# Designing a minibinder for a C92 family amidase

The starting design is a 74-residue minibinder built from strands, loops and a helix, and modelling finds no reliable way to seat it on its target. That target is a permuted papain-like amidase of the YaeF/Yiix C92 family, from Comamonadaceae.

Target sequence: MRHRLASVVGAALSLALTLNASTPASHVLRGPILAVPGDIQVGDWIFRGGISSDSRWIRAFSGSAFSHVGIVVQTTPHILIAHATTDDDPTNPDQVIFTGWDAFASAEVADRLAVARPLFMNAAQRIASAHHAAARLGERFLLTGRNSSPLYCTTLLLDAVQAQTDFNPSWQLLDLPVLGGEYLFPKALAQTDLHWIAGTADAP

Starting binder: MKYVILEIYYDEEEEDYKAEALAIKKFKKMLTYEEKKKLAKKYAKDFPKGEDYDFPLYNPEKDKFVIAFPIKDD

This is the structural model for those sequences.
Amino acid sequence: MRHRLASVVGAALSLALTLNASTPASHVLRGPILAVPGDIQVGDWIFRGGISSDSRWIRAFSGSAFSHVGIVVQTTPHILIAHATTDDDPTNPDQVIFTGWDAFASAEVADRLAVARPLFMNAAQRIASAHHAAARLGERFLLTGRNSSPLYCTTLLLDAVQAQTDFNPSWQLLDLPVLGGEYLFPKALAQTDLHWIAGTADAP
Amino acid sequence: MKYVILEIYYDEEEEDYKAEALAIKKFKKMLTYEEKKKLAKKYAKDFPKGEDYDFPLYNPEKDKFVIAFPIKDD
């Protein structure tokens, strides 16, 4: 009882706290924690573990290496990642945004990164899922239960994949003071049948 | 648009982290990052004063944080 309640609270916080504001000057002075993989493709998933003091506690508390996930929507002329986020871009909070590789993988926001390819979809389906996610640019971040049309980091990807194929990752039931219902964590996506392309040394 | 202001802290008696809603506030628009930070600071009673903390707000002395984010408007 106590252990599961604690895990539930920590997991819910991980979804809410996947983001932290970065200072622009810090981004200029620090490179990405992972180099762009040579064969990165549109439709690849990018998992991230955040470095904010609250994110580190939540990751340790929940036992999850990842607090966030996005999807590659462009590889040329530069990498763009679509993700539903709260604080990655302070000028565009609480919405689906596109973020470049250097900002998404910055040492100022992350200490873990992993790139996966969902090979349970063929290449056309992976591209179509990325386009589905990209079409939602600017849509409002909404952390709510499964049946209430949520839009947060994992559900952006879930909805994009479900437009292409059957996909049924494990939802977790939460009993929170404000937010009750089923929620989808980055760990649940990371545990699906993925081909892992690259990652930082401490990535799962 | 509803926002929850949530406090997360370590409960020594339960030996675990707890979350409590400090407030739920309704707004006509999405808040900017700075507006969310101000909203969180308004309810963050135990945080050191005069420091420019990043968001989410963190009090290392008490091992607690305060965050604000949008929730479903019901």

All structures and binding effects here are computed, not measured. Each round alters the baseline, meaning the best design so far, and is judged against it. Substitutions always refer to the binder.

## Round 1

What does K36Q, in the binder's helix, do?

Prediction: It is predicted to diminish binding and is dropped. Glutamine removes a positive charge, which may matter, but neither version docks reliably, so no contact explains the loss.

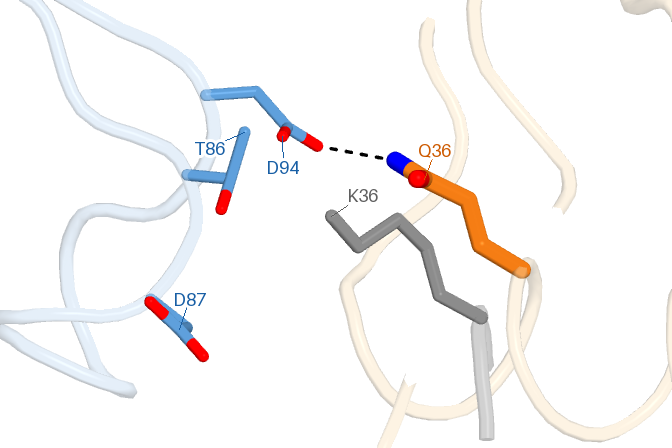
K36Q with target Thr86, Asp87 and Asp94; close-ups show the old side chain in gray, the new in orange and target residues in blue. Only one of the repeated predictions is pictured each time, with dashes for its possible hydrogen bonds; some don't hold up in repeat predictions, and the text doesn't count them.

## Round 2

What follows from combining Y33M in the helix with E14W and K72R in loops?

Prediction: Predicted affinity is about the same, so the baseline stays. This variant does settle on the target, with binder Trp14 against target His3, and binder Met33 against target Asp87, Pro90 and Pro93. Binder Arg72 hydrogen-bonds to the backbone of target Ser148. Plausible contacts alone do not guarantee a gain.

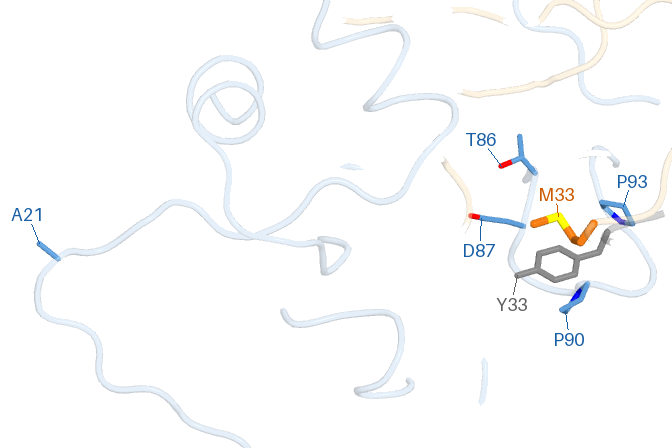
Y33M with target Asp87, Pro90 and Pro93.

## Round 3

How does K18M, in the second strand, fare?

Prediction: The calculation is indifferent, and binder Lys18 remains. Trading its charge for a flexible hydrophobic side chain leaves the binder's placement unresolved.

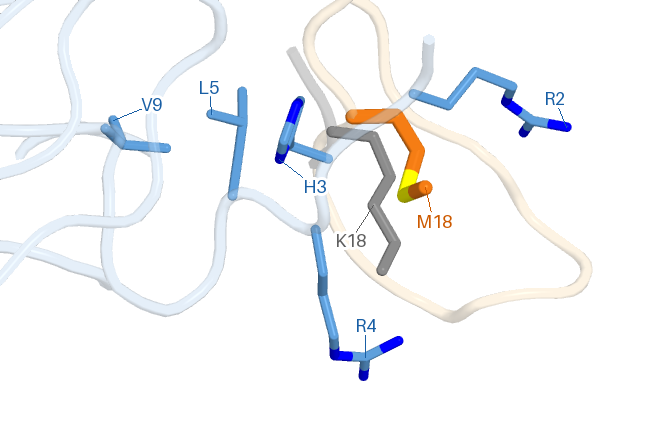
K18M with target Arg2, His3, Arg4 and Leu5.

## Round 4

What is the effect of Y33L in the helix?

Prediction: Predicted binding is essentially unchanged, and the substitution is set aside. The binder has no dependable orientation with either the aromatic ring or the smaller leucine.

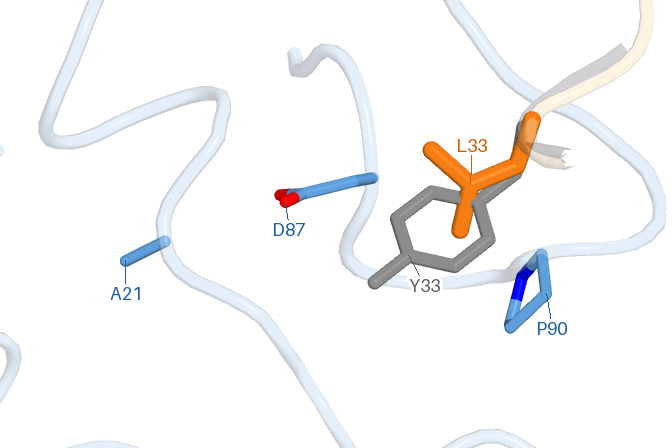
Y33L with target Ala21, Asp87 and Pro90.

## Round 5

What happens when M30R puts a positive charge in a loop?

Prediction: It is neither favored nor disfavored by the calculation, so binder Met30 stays. Docking remains too uncertain to assign the arginine a partner.

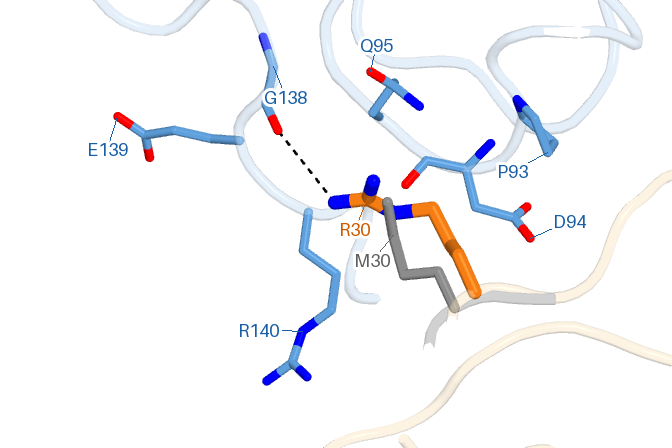
M30R with target Asp94, Glu139 and Arg140.

## Round 6

How does E20I, in the second strand, compare with the baseline?

Prediction: Predicted affinity holds level, and the starting design remains the baseline. Isoleucine generally suits strands, but putting it in place of this acid yields no well-defined complex.

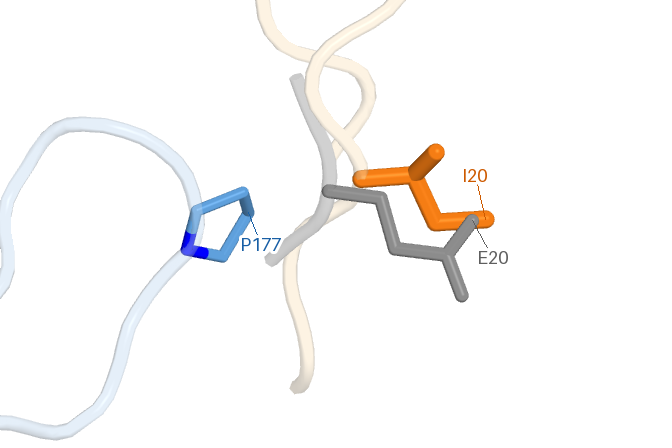
E20I with target Pro177, the old binder overlaid on the new pose.

## Round 7

F69Y adds a hydroxyl to a ring in the fourth strand. What results?

Prediction: It is predicted to boost binding greatly and becomes the baseline. The previously unplaced binder now has a defined seat, with its Tyr69 against target Thr86, Phe141 and Leu143. The ring suits this largely nonpolar patch, but phenylalanine offers a ring too, so packing alone does not explain the gain. The hydroxyl may help select one orientation.

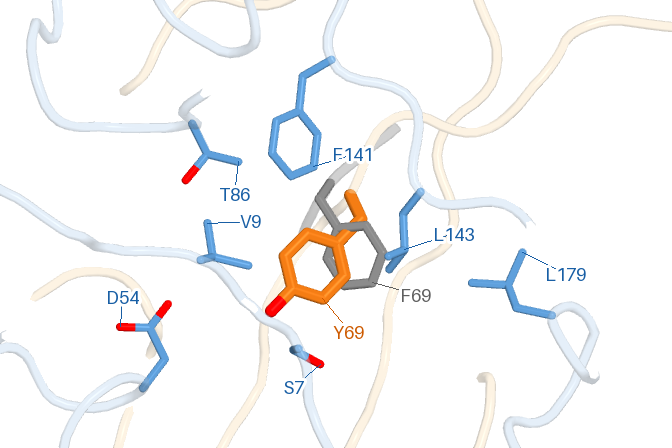
F69Y with target Asp54, Thr86, Phe141 and Leu143.

## Round 8

What does the loop substitution M30Q do on this baseline?

Prediction: Predicted affinity hardly moves, and methionine is retained. Binder Met30 rests against target Asp94 and Arg140, whereas glutamine hydrogen-bonds to the backbone of target Pro93 and Asp94. The polar contacts may simply repay the lost packing.

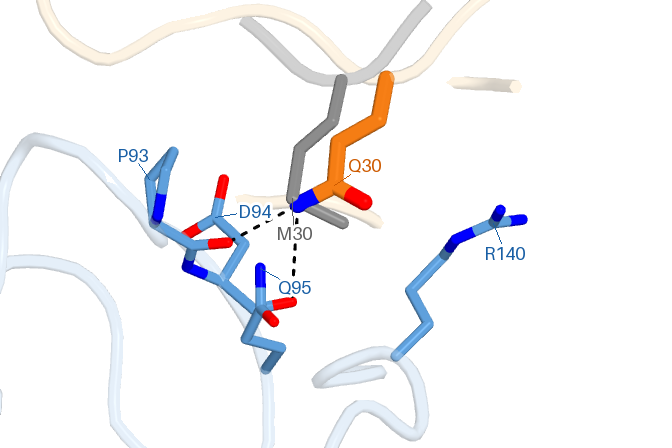
M30Q with target Pro93, Asp94 and Arg140.

## Round 9

I67V shortens a side chain in the fourth strand. How does the design respond?

Prediction: The calculation shows no real preference, so binder Ile67 stays. Isoleucine only grazes target Asp54, and valine only grazes target Asp54 and Trp57. With so little contact, one methyl group probably counts for little.

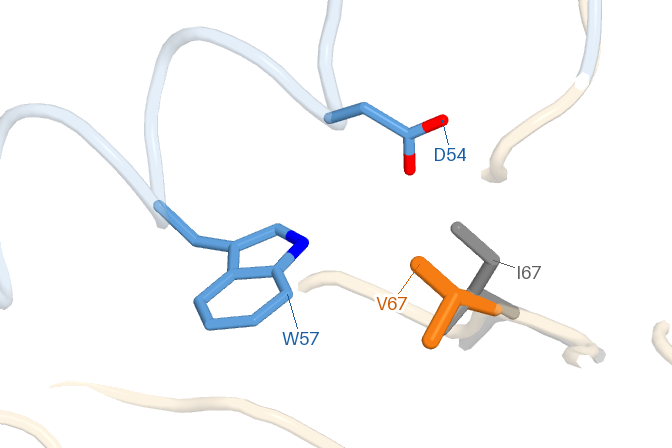
I67V with target Asp54 and Trp57.

## Round 10

What comes of I71R, in the loop after the fourth strand?

Prediction: Predicted affinity is lower, and binder Ile71 is kept. Isoleucine lies against target Leu179. Arginine instead meets target Leu143 and Thr144, hydrogen-bonding to the Leu143 backbone and to Tyr183. Binder Lys72 also gains contact with target Leu142 and a hydrogen bond to target Ser149. These additions may fail to offset losing a hydrophobic contact and stripping water from a charged group.

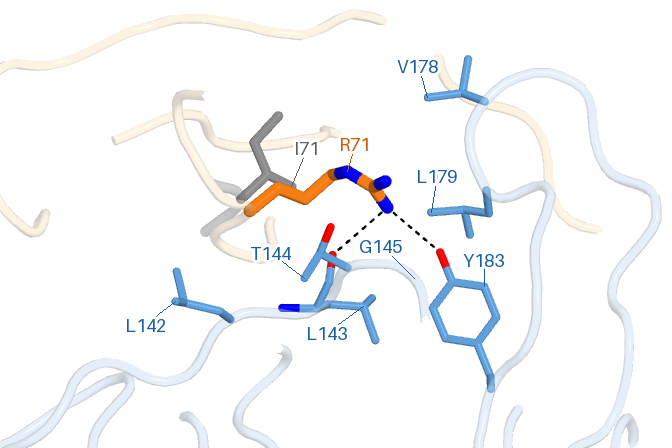
I71R with target Leu143, Thr144, Leu179 and Tyr183.

## Round 11

Y33F removes a hydroxyl from the helix. What is the outcome?

Prediction: Binding is predicted to stay much the same, and the baseline stands. Both rings contact target Asp87 and Pro90, suggesting that the hydroxyl is dispensable. Binder Lys72 loses its hydrogen bond to the backbone of target Ser148 without evident net cost.

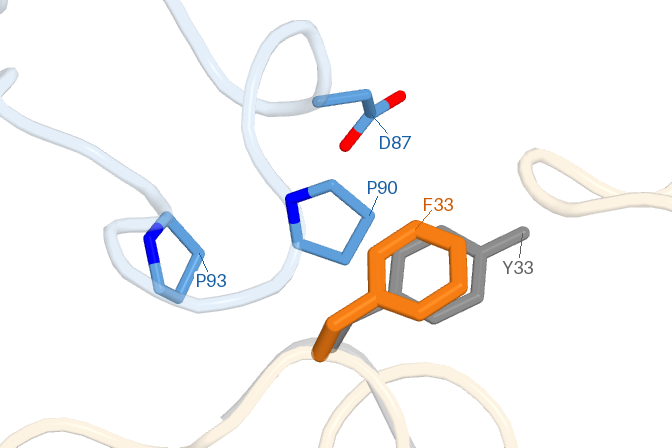
Y33F with target Asp87, Pro90 and Pro93.

## Round 12

How does F65M, in the fourth strand, fare?

Prediction: It is favored by the calculation and carried forward. Binder Phe65 touches target Ser53 and Trp57; methionine keeps both and adds target Arg56 as the binder shifts position. A flexible chain may follow this helical surface better than a rigid ring, though the shift itself could contribute.

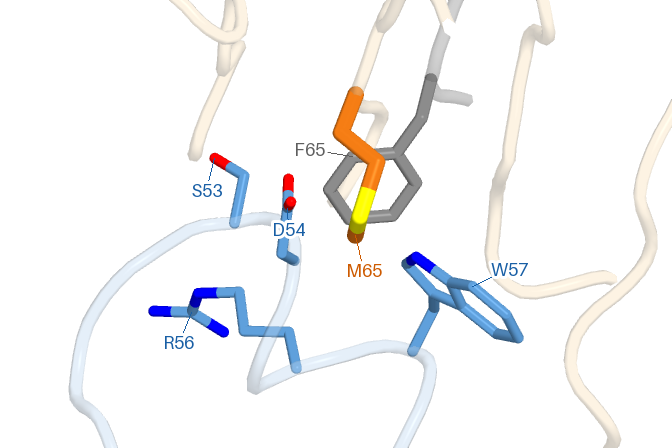
F65M with target Ser53, Arg56 and Trp57.

## Round 13

What do I8V in the first strand, A21E in the second and Y33L in the helix do together?

Prediction: Predicted affinity is higher, and all three join the baseline. Binder Val8 keeps isoleucine's contact with target Trp57 and adds Phe61. Binder Glu21 keeps alanine's contact with target Pro177, reaches Val178, and hydrogen-bonds to the backbone of Val178 and Leu179. Binder Leu33 meets target Asp87 and Pro90, where the baseline's tyrosine meets only Pro90. Binder Ala19 also picks up target Leu176.

A carboxylate suits exposed backbone amides, and valine suits an aromatic patch, but no single substitution can take the credit. Y33L alone is neutral in round 4, although on a different baseline.

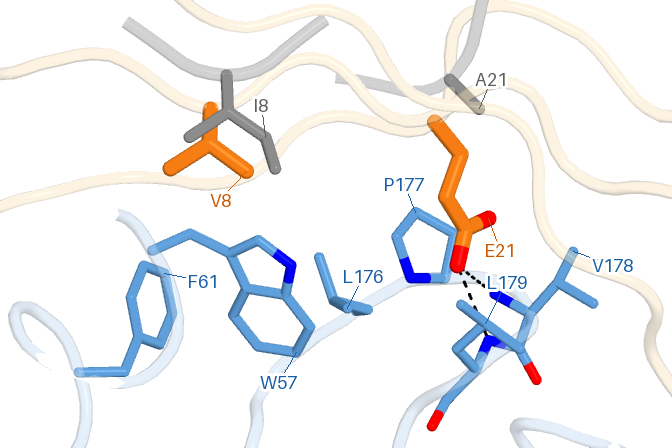
A21E and I8V with target Trp57, Phe61, Pro177, Val178 and Leu179.

## Round 14

What is the effect of I24R in the second strand?

Prediction: The substitution is predicted to boost binding and is adopted. Binder Ile24 sits against target Val178, while arginine only brushes Pro177 and Val178. Elsewhere, binder Leu6 gains target Leu176, and binder Ile71 gains target Val178. Target Leu179 loses its contact with binder Val4 and its backbone hydrogen bond with binder Glu21. Arginine's own contacts do not explain the gain, which may reflect this repacking or a polar residue's fit to the interface edge.

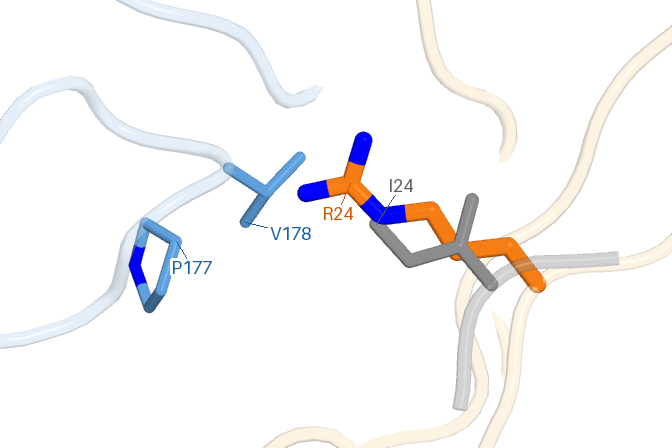
I24R with target Pro177 and Val178.

## Round 15

What happens with Y69I in the fourth strand?

Prediction: It is strongly disfavored by the calculation, so tyrosine stays. In this baseline, binder Tyr69 hydrogen-bonds to target Asp54 and Trp57 and nestles among them and Thr86, Phe141 and Leu143. Isoleucine retains only Leu143.

The binder shifts: its Val8 loses target Trp57 and Phe61, and its Leu6 moves from target Leu176 to Val178. A new hydrogen bond from binder Tyr3 to target Asp94, and contact between binder Tyr17 and target Trp57, do not compensate. Taken with round 7, this suggests that the site needs both the ring's reach and its hydroxyl.

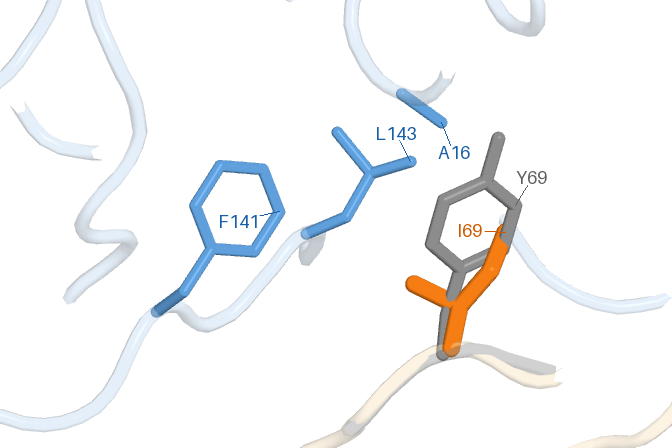
Y69I with target Ala16, Phe141 and Leu143, the old binder overlaid on the new pose.

## What this target wants

The best design is the baseline from round 14, carrying I8V, A21E, I24R, Y33L, F65M and F69Y. Its predicted affinity is far higher than the starting design's, and its interface is modelled with confidence.

Final binder: MKYVILEVYYDEEEEDYKAEELARKKFKKMLTLEEKKKLAKKYAKDFPKGEDYDFPLYNPEKDKMVIAYPIKDD

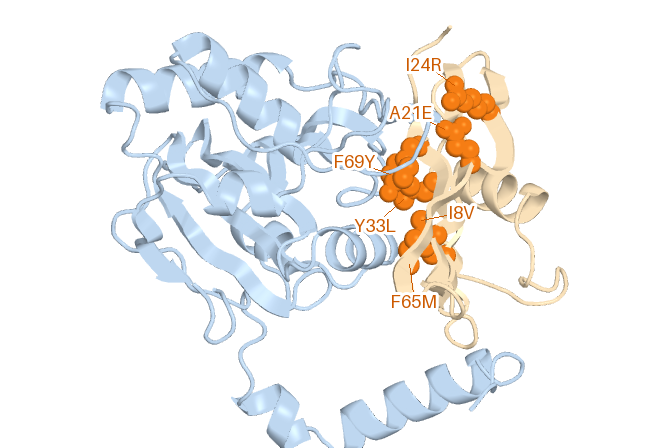
The final complex, with the target pale blue, the binder pale orange and side chains that differ from the start as orange spheres.

Above all, the predictions favor tyrosine at binder position 69, joining the target's nonpolar Phe141 and Leu143 to hydrogen-bond partners Asp54 and Trp57. Beside it, binder Pro70 forms a backbone hydrogen bond with target Leu143.

Along the target helix bearing Trp57 and Phe61, they favor flexible methionine at binder position 65, accompanied by Val8, Tyr17 and Ala19. Near target Leu176 to Val178, the favored binder offers hydrophobic Leu6 and Ile71, a backbone-binding Glu21 and a peripheral Arg24. Lysine is preferred to glutamine at binder position 36, plausibly for the salt bridge it makes with target Asp94 in the final model. Binder positions 30 and 33 appear tolerant.

The predictions argue against phenylalanine or isoleucine at binder position 69, glutamine at 36 and arginine at 71, and against assuming that extra hydrogen bonds will outweigh the packing they replace.